The target is a DUF721 domain-containing protein from Fibrobacteraceae.

Target sequence: MMFAEDYPKKRRTDPKEHKLKSLTHAGVILAKVLSAGALGEKQYLFKLVSNIETLFGKPMSEHLKIVDLQDSVLVLKASNSVWKSESAYQKKAIIERCNGLLGVKYVKNIRFV

Starting antibody Fv, with each chain numbered sequentially: VH: EVQLVQSGAEVKKPGSSVKVSCKASGYTDSRAYFSWVRQAPGQGLEWMGEILPIYGTAYYAQKFQGRVTITADESTSTAYMELSSLRSEDTAVYYCARTEILDNNVLLYWGQGTLVTVSS VL: NFMLTQPHSVSESPGKTVTISCTRSSGSIGDVYVQWYQQRPGSAPTTVIYRDDERPSGVPDRFSGSIDSSSNSASLTISGLKTEDEADYYCQSGGLFKKILVFGGGTKLTVL

Predicted structure:
Amino acid sequence: MMFAEDYPKKRRTDPKEHKLKSLTHAGVILAKVLSAGALGEKQYLFKLVSNIETLFGKPMSEHLKIVDLQDSVLVLKASNSVWKSESAYQKKAIIERCNGLLGVKYVKNIRFV
Amino acid sequence: EVQLVQSGAEVKKPGSSVKVSCKASGYTDSRAYFSWVRQAPGQGLEWMGEILPIYGTAYYAQKFQGRVTITADESTSTAYMELSSLRSEDTAVYYCARTEILDNNVLLYWGQGTLVTVSS
Amino acid sequence: NFMLTQPHSVSESPGKTVTISCTRSSGSIGDVYVQWYQQRPGSAPTTVIYRDDERPSGVPDRFSGSIDSSSNSASLTISGLKTEDEADYYCQSGGLFKKILVFGGGTKLTVL
């Protein structure tokens, strides 16, 4: 395996393109490990974070960040107080979308930071 | 809506292999799984395995591990299931199914089935 | 691993209501989603309920699904039975942390 950063004296390859390819490969390896059940609950956090645009859609996905998922509590950060208030009002709907994407009813509550 | 069309019926001898195709058309998305389910004559449904085309990761039921290979061609929206070392007990109708986006548990759309007969 | 147990057969008259049960042997059914599939003789399965109680487009509202956590079971309820409802019905769910799909043994519904 040969990386662009291993060629010090040549014109640099696009780091963004290399990072995207590397992340895709790591995503495949992690998906294999997570699907084998070795990481337990961490597989759900990874699945939600990796698919946030599918999960929330374009405007919401730009204003909500998934910070953590632990003990069935999803931790979100909103970009401002308006988005925080709107998201808190829709807690039940957000939980249902997350669990639908996960295929299990693991998320039981939301906390905002 | 998604439509799934499978390859035609096959007659095979014991010890050989079979490869069944499943082409998805309509609204297709590489973030939905192809899942494979078989049904022996007069029997219930039995899950064989699945593949998520965007990642290319296949998962197999323990019973079939080592004999089944599931692949996908994202560019043609087609999945393949190959079962090797065929025995008469492998005589069944083989179904493919397409799941909800990223939810392998929900077999939402089903193919018409492919009869594979294993006889000497 | 777990099993999903269904009655082998049920029967009921046209216009009446039938309920088909699906009991999970281990792990809480309340932590997973249950799907229901209908299979008419000679045909491929079709999905009538997903995620416990959702209906795909085209499935009439006389089909409904429910969960009973106290008995660790799911139910498919078909009201206003019609002769075309005569079919085999399968429940299905997965594991909580494992990628496995398990089908119930199937229930033959006869509409007399």

All structures and effects on binding described here are computed, reflecting how a structure prediction model judges the interface, and none is measured.

Light D52N is predicted to weaken binding greatly. In the starting design, this CDR-L2 aspartate forms a salt bridge with target K105. Asparagine is nearly the same size but uncharged, and with it the model cannot place the antibody reliably, which suggests that the negative charge is what matters. The starting sequence remains the working design.

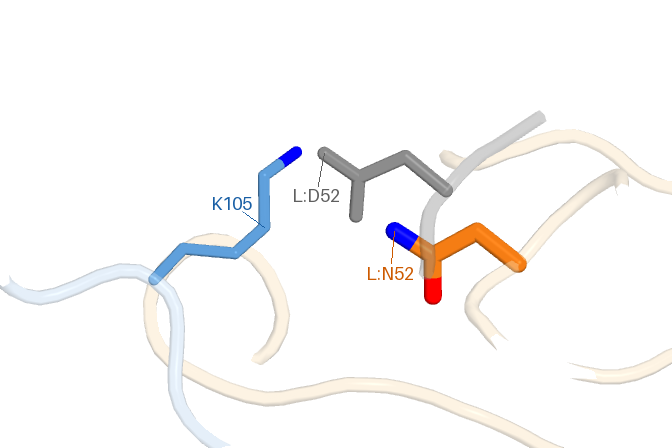
Light D52N beside target K105, with the old side chain in gray, the new one in orange and the target in blue. These views use one predicted model apiece and draw its polar contacts as dashes; the discussion ignores those that don't recur across predictions.

Predicted binding, given light Y33I, drops sharply. The CDR-L1 tyrosine lies against target N99, G103, V104 and K105, whereas the variant has no dependable binding mode. A short, branched isoleucine probably cannot cover this stretch as a flat ring does, and the tyrosine stays.

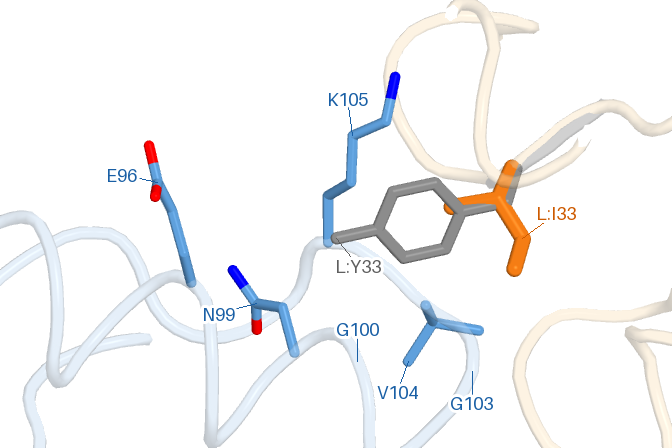
Light Y33I, laid onto the earlier design's pose, with target E96, N99, G100, G103, V104 and K105.

Under light D31R, the interface is expected to become weaker. This CDR-L1 aspartate makes a backbone-to-backbone hydrogen bond with target K105 and a salt bridge with target K108. With arginine the placement becomes uncertain, plausibly because a positive charge now faces two lysines. The edit is set aside.

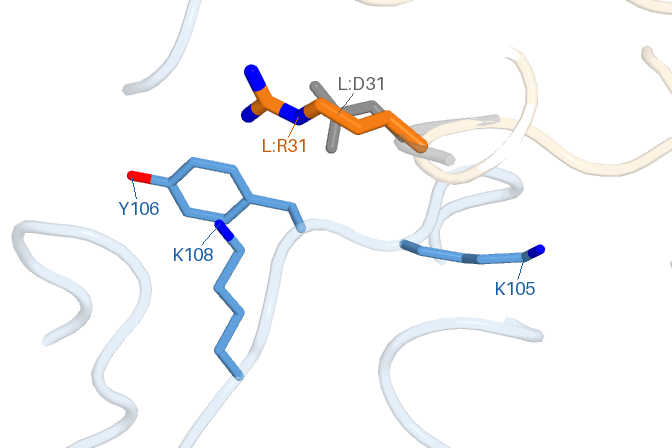
Light D31R with target K105, Y106 and K108.

The light G30S variant is predicted to bind the target about as well as the working design. The CDR-L1 glycine only grazes target K105 and K108, and the serine, in a shifted pose, grazes K105 alone. This peripheral site seems to accept a small polar side chain without profiting from it, so glycine is retained.

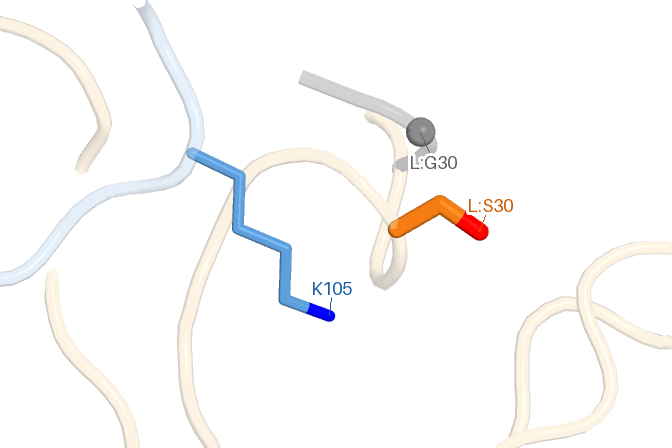
Light G30S with target K105.

After heavy R31G, the modelled antibody likely binds far more loosely. The CDR-H1 arginine hydrogen-bonds to target T54, and without it no convincing complex emerges. Glycine removes a long hydrogen-bond donor and may also make the loop more flexible, either of which could account for the loss. The working design keeps its arginine.

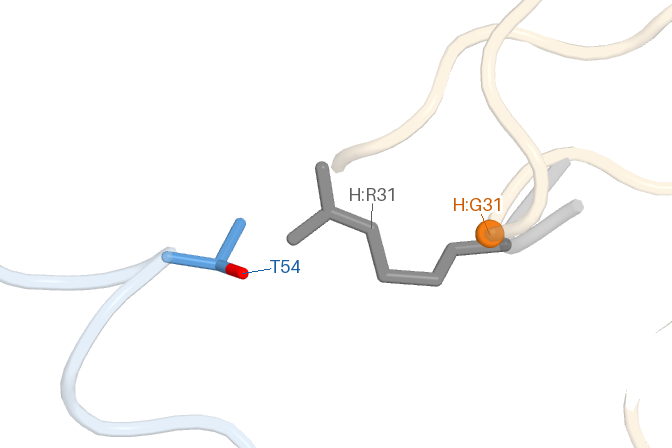
Heavy R31G, laid onto the earlier design's pose, with target T54.

It would seem that light R51L leaves predicted affinity much lower. This CDR-L2 arginine rests against target G100 and hydrogen-bonds to its backbone, while the leucine variant cannot be positioned with confidence. Leucine is shorter and has no side-chain donor, which probably makes it a poor partner for exposed backbone carbonyls. It is not carried forward.

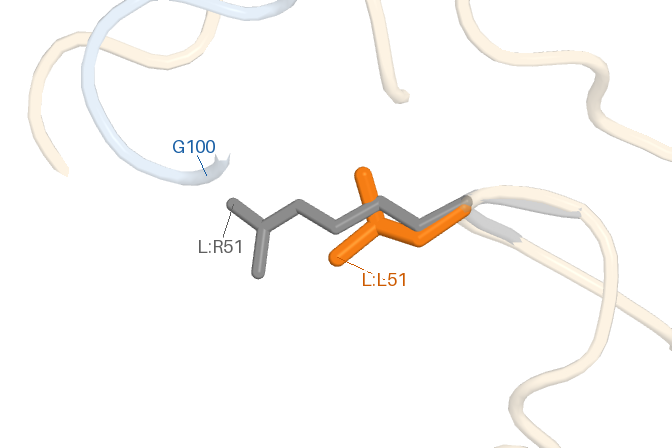
Light R51L, laid onto the earlier design's pose, with target G100.

Heavy I101V has no appreciable effect on computed binding. The CDR-H3 isoleucine only brushes target T54, and after a shift in pose the valine has no consistent partner. Removing one carbon apparently costs little where contact is already marginal. The working design is unchanged.

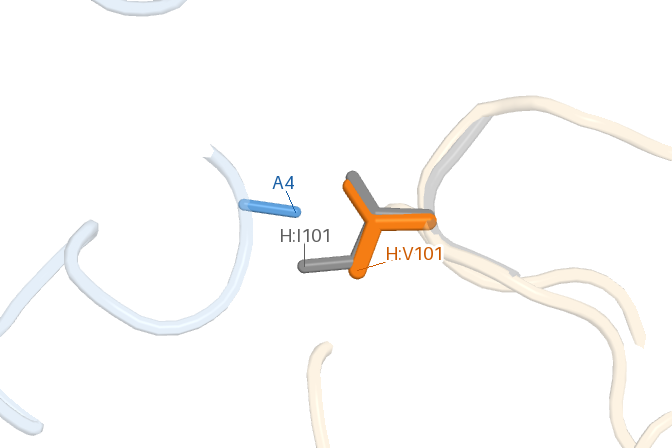
Heavy I101V, with the old binder laid onto the new pose and target A4 shown.

Predicted binding, given light G95A, rises substantially. The CDR-L3 glycine makes glancing contact with target V104, and the alanine makes similarly faint contact with target Y44 and V104, too little to explain so large a gain. Nearby, however, the backbone hydrogen bond to target Y44 passes from light L96 to light F97, which gives up its own bond to target Q43. Alanine restricts the backbone more than glycine does, so it may steady the loop in a favorable shape. This variant becomes the working design.

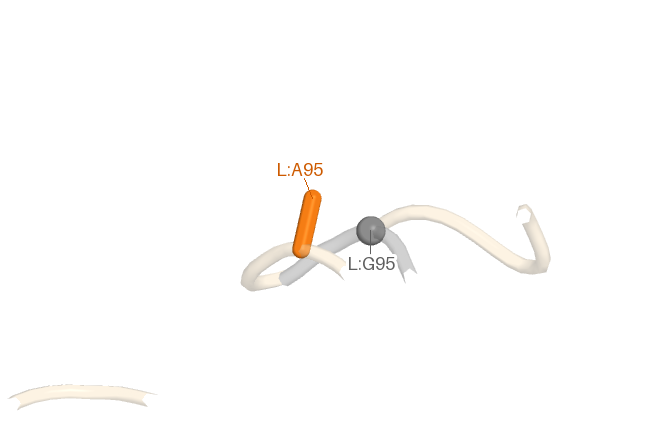
Light G95A, with no target residue near enough to be drawn.

Under heavy D103N, the interface is predicted to become stronger. The CDR-H3 aspartate sits at the edge of contact with target K47, G100, L101 and G103, and the asparagine only skims G100. The larger changes come with a shift in pose. Heavy R31 gains a hydrogen bond to target N51, and heavy I101 settles against target T54 and L101. In exchange, heavy L102 loses its backbone hydrogen bond to target K47 and its contact with target N51, and light R51 loses its bond to the backbone of target G100.

One interpretation is that removing a charge with no firm partner lets the loop sit more comfortably beside this largely uncharged patch. The edit is kept, and the working design now carries light G95A + heavy D103N.

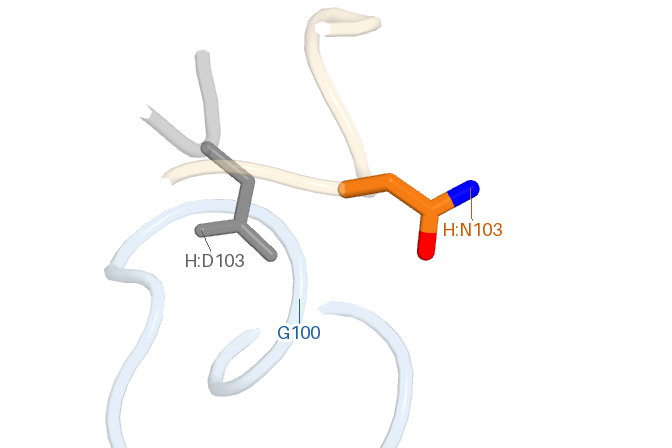
Heavy D103N, with the old binder laid onto the new pose and target G100 shown.

For the heavy N105G variant, computed binding is about the same as for the working design. The CDR-H3 asparagine lies against target G103 and hydrogen-bonds to its backbone, whereas glycine makes no lasting contact. The pose shifts, and heavy N104 gains a hydrogen bond to the backbone of target L102, which may offset the loss. The edit is not adopted.

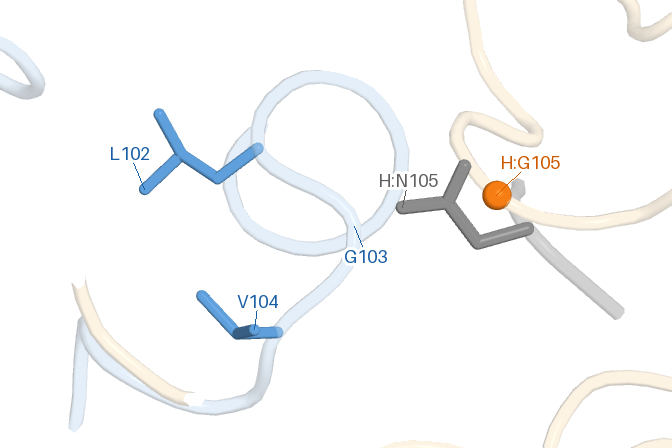
Heavy N105G with target L102, G103 and V104.

After light K99H, the antibody is expected to bind as before. In the working design, this CDR-L3 lysine leans on target E5 and D6, while histidine finds no regular partner. Although those residues are acidic, the lysine forms no salt bridge with them, and in the starting design it lies against target S35 instead. So changeable a contact probably contributes little. Lysine remains in place.

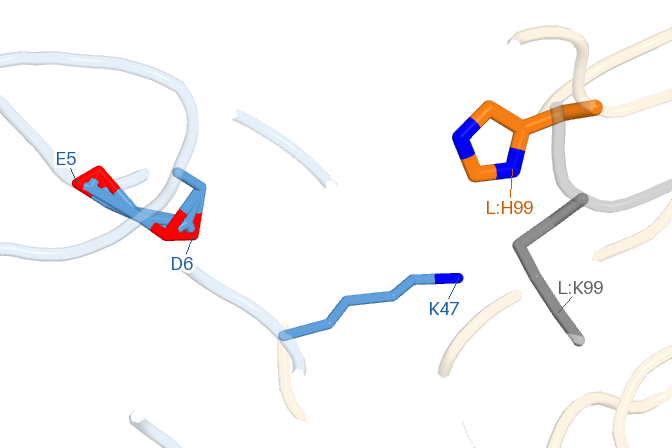
Light K99H with target E5, D6 and K47.

It would seem that light G30S, now made in the current working design, leaves predicted affinity where it was. The pose shifts, but glycine and serine alike only brush target K105 and K108. The hydroxyl again appears to add nothing useful, and the edit is left out.

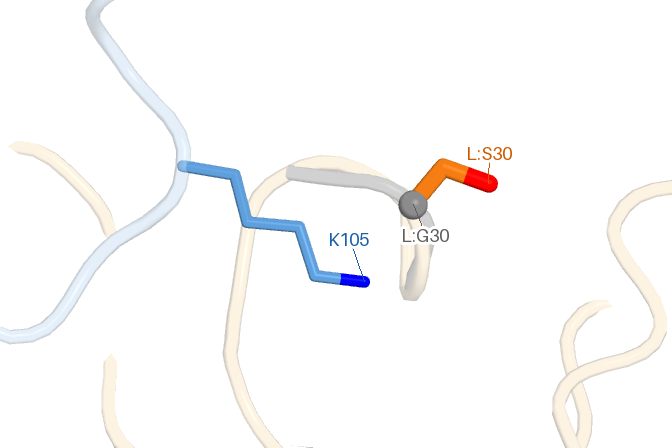
Light G30S, with the old binder laid onto the new pose and target K105 shown.

Light Y33S severely weakens modelled binding. The tyrosine still covers target N99, G103, V104 and K105, and its replacement leaves no trustworthy pose. Serine offers a hydroxyl but lacks the ring's reach and surface, so, as with isoleucine, the likely cause is lost packing. The variant is discarded.

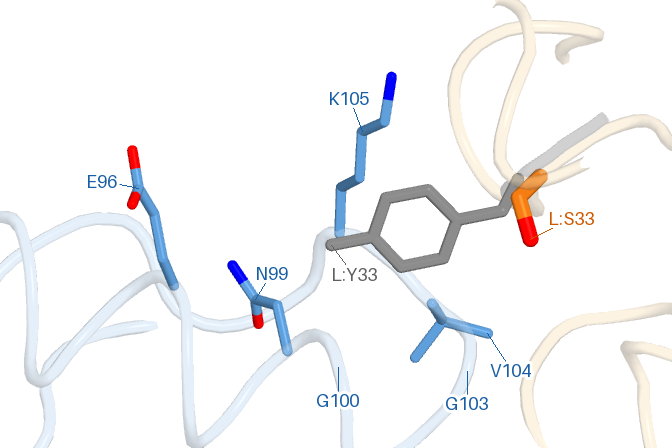
Light Y33S with target E96, N99, G100, G103, V104 and K105.

Predicted binding, given light Y33F, stays level. Despite a shift in pose, phenylalanine lies against target N99, G103, V104 and K105 just as tyrosine does. Taken with the isoleucine and serine variants, this implies that the aromatic ring matters and the hydroxyl is dispensable. With no gain, the working design retains tyrosine.

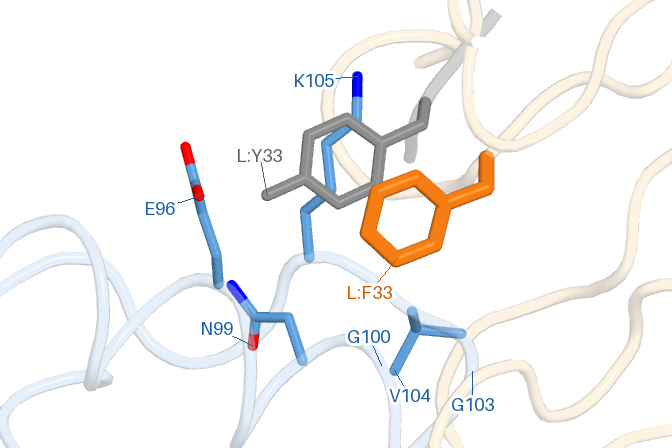
Light Y33F with target E96, N99, G100, G103, V104 and K105.

Under light L96I, the computed interface becomes neither stronger nor weaker. Either side chain at this CDR-L3 position nestles against target V104 and Y106, suggesting that this hydrophobic patch tolerates both branching patterns. The pose shifts and light F97 gains contact with target E41, without evident benefit, so leucine is kept.

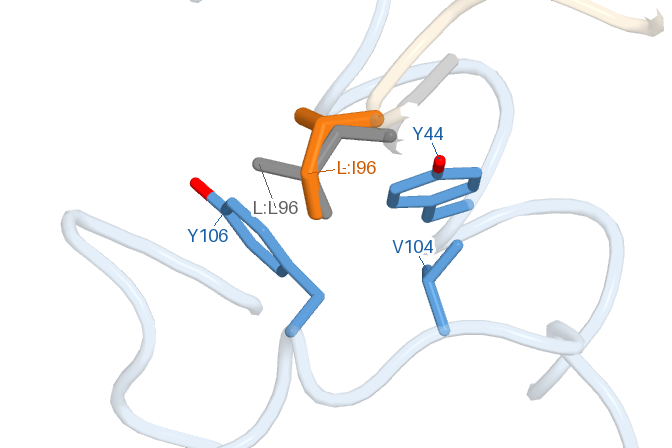
Light L96I with target Y44, V104 and Y106.

The best design overall is light G95A + heavy D103N, which has a confidently modelled interface and is predicted to bind far better than the starting design.

Its sequence is: VH: EVQLVQSGAEVKKPGSSVKVSCKASGYTDSRAYFSWVRQAPGQGLEWMGEILPIYGTAYYAQKFQGRVTITADESTSTAYMELSSLRSEDTAVYYCARTEILNNNVLLYWGQGTLVTVSS VL: NFMLTQPHSVSESPGKTVTISCTRSSGSIGDVYVQWYQQRPGSAPTTVIYRDDERPSGVPDRFSGSIDSSSNSASLTISGLKTEDEADYYCQSGALFKKILVFGGGTKLTVL

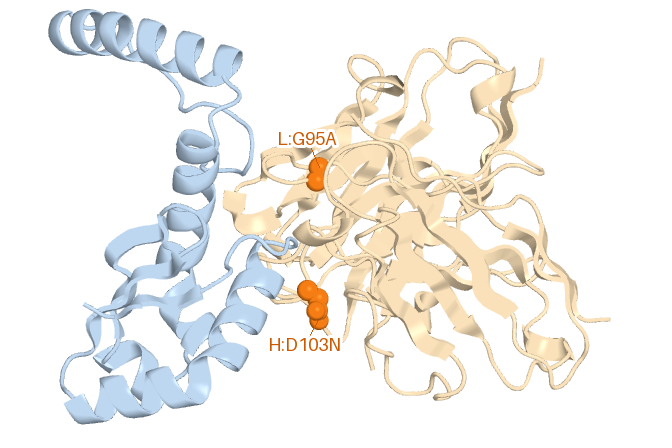
The whole final complex, with the target in pale blue, the binder in pale orange and the side chains of light G95A + heavy D103N as orange spheres.

The predictions favor a binder that meets target residues N99 to K108 with both charge and a flat surface. Acidic side chains at light 52 and light 31 pair with target K105 and K108, respectively, and an aromatic ring at light 33, either tyrosine or phenylalanine, covers target N99 and G103 to K105. Arginine is favored at heavy 31, where it hydrogen-bonds to target N51 and T54, and at light 51, which in the final complex reaches the backbone of target E96. Leucine or isoleucine at light 96 suits target V104 and Y106. Beside it, light F97 contacts target G40, Y44 and Y106, although no variant tests its importance.

Positions with little direct contact also count, since the predictions prefer alanine to glycine at light 95 and asparagine to aspartate at heavy 103, perhaps through how the loops sit. They are indifferent to the edits tried at light 30, light 99, heavy 101 and heavy 105. The changes they weigh against are neutralizing light D52, reversing the charge of light D31, replacing the ring at light 33 with a small or aliphatic side chain, and exchanging either arginine for a residue with no side-chain hydrogen-bond donor.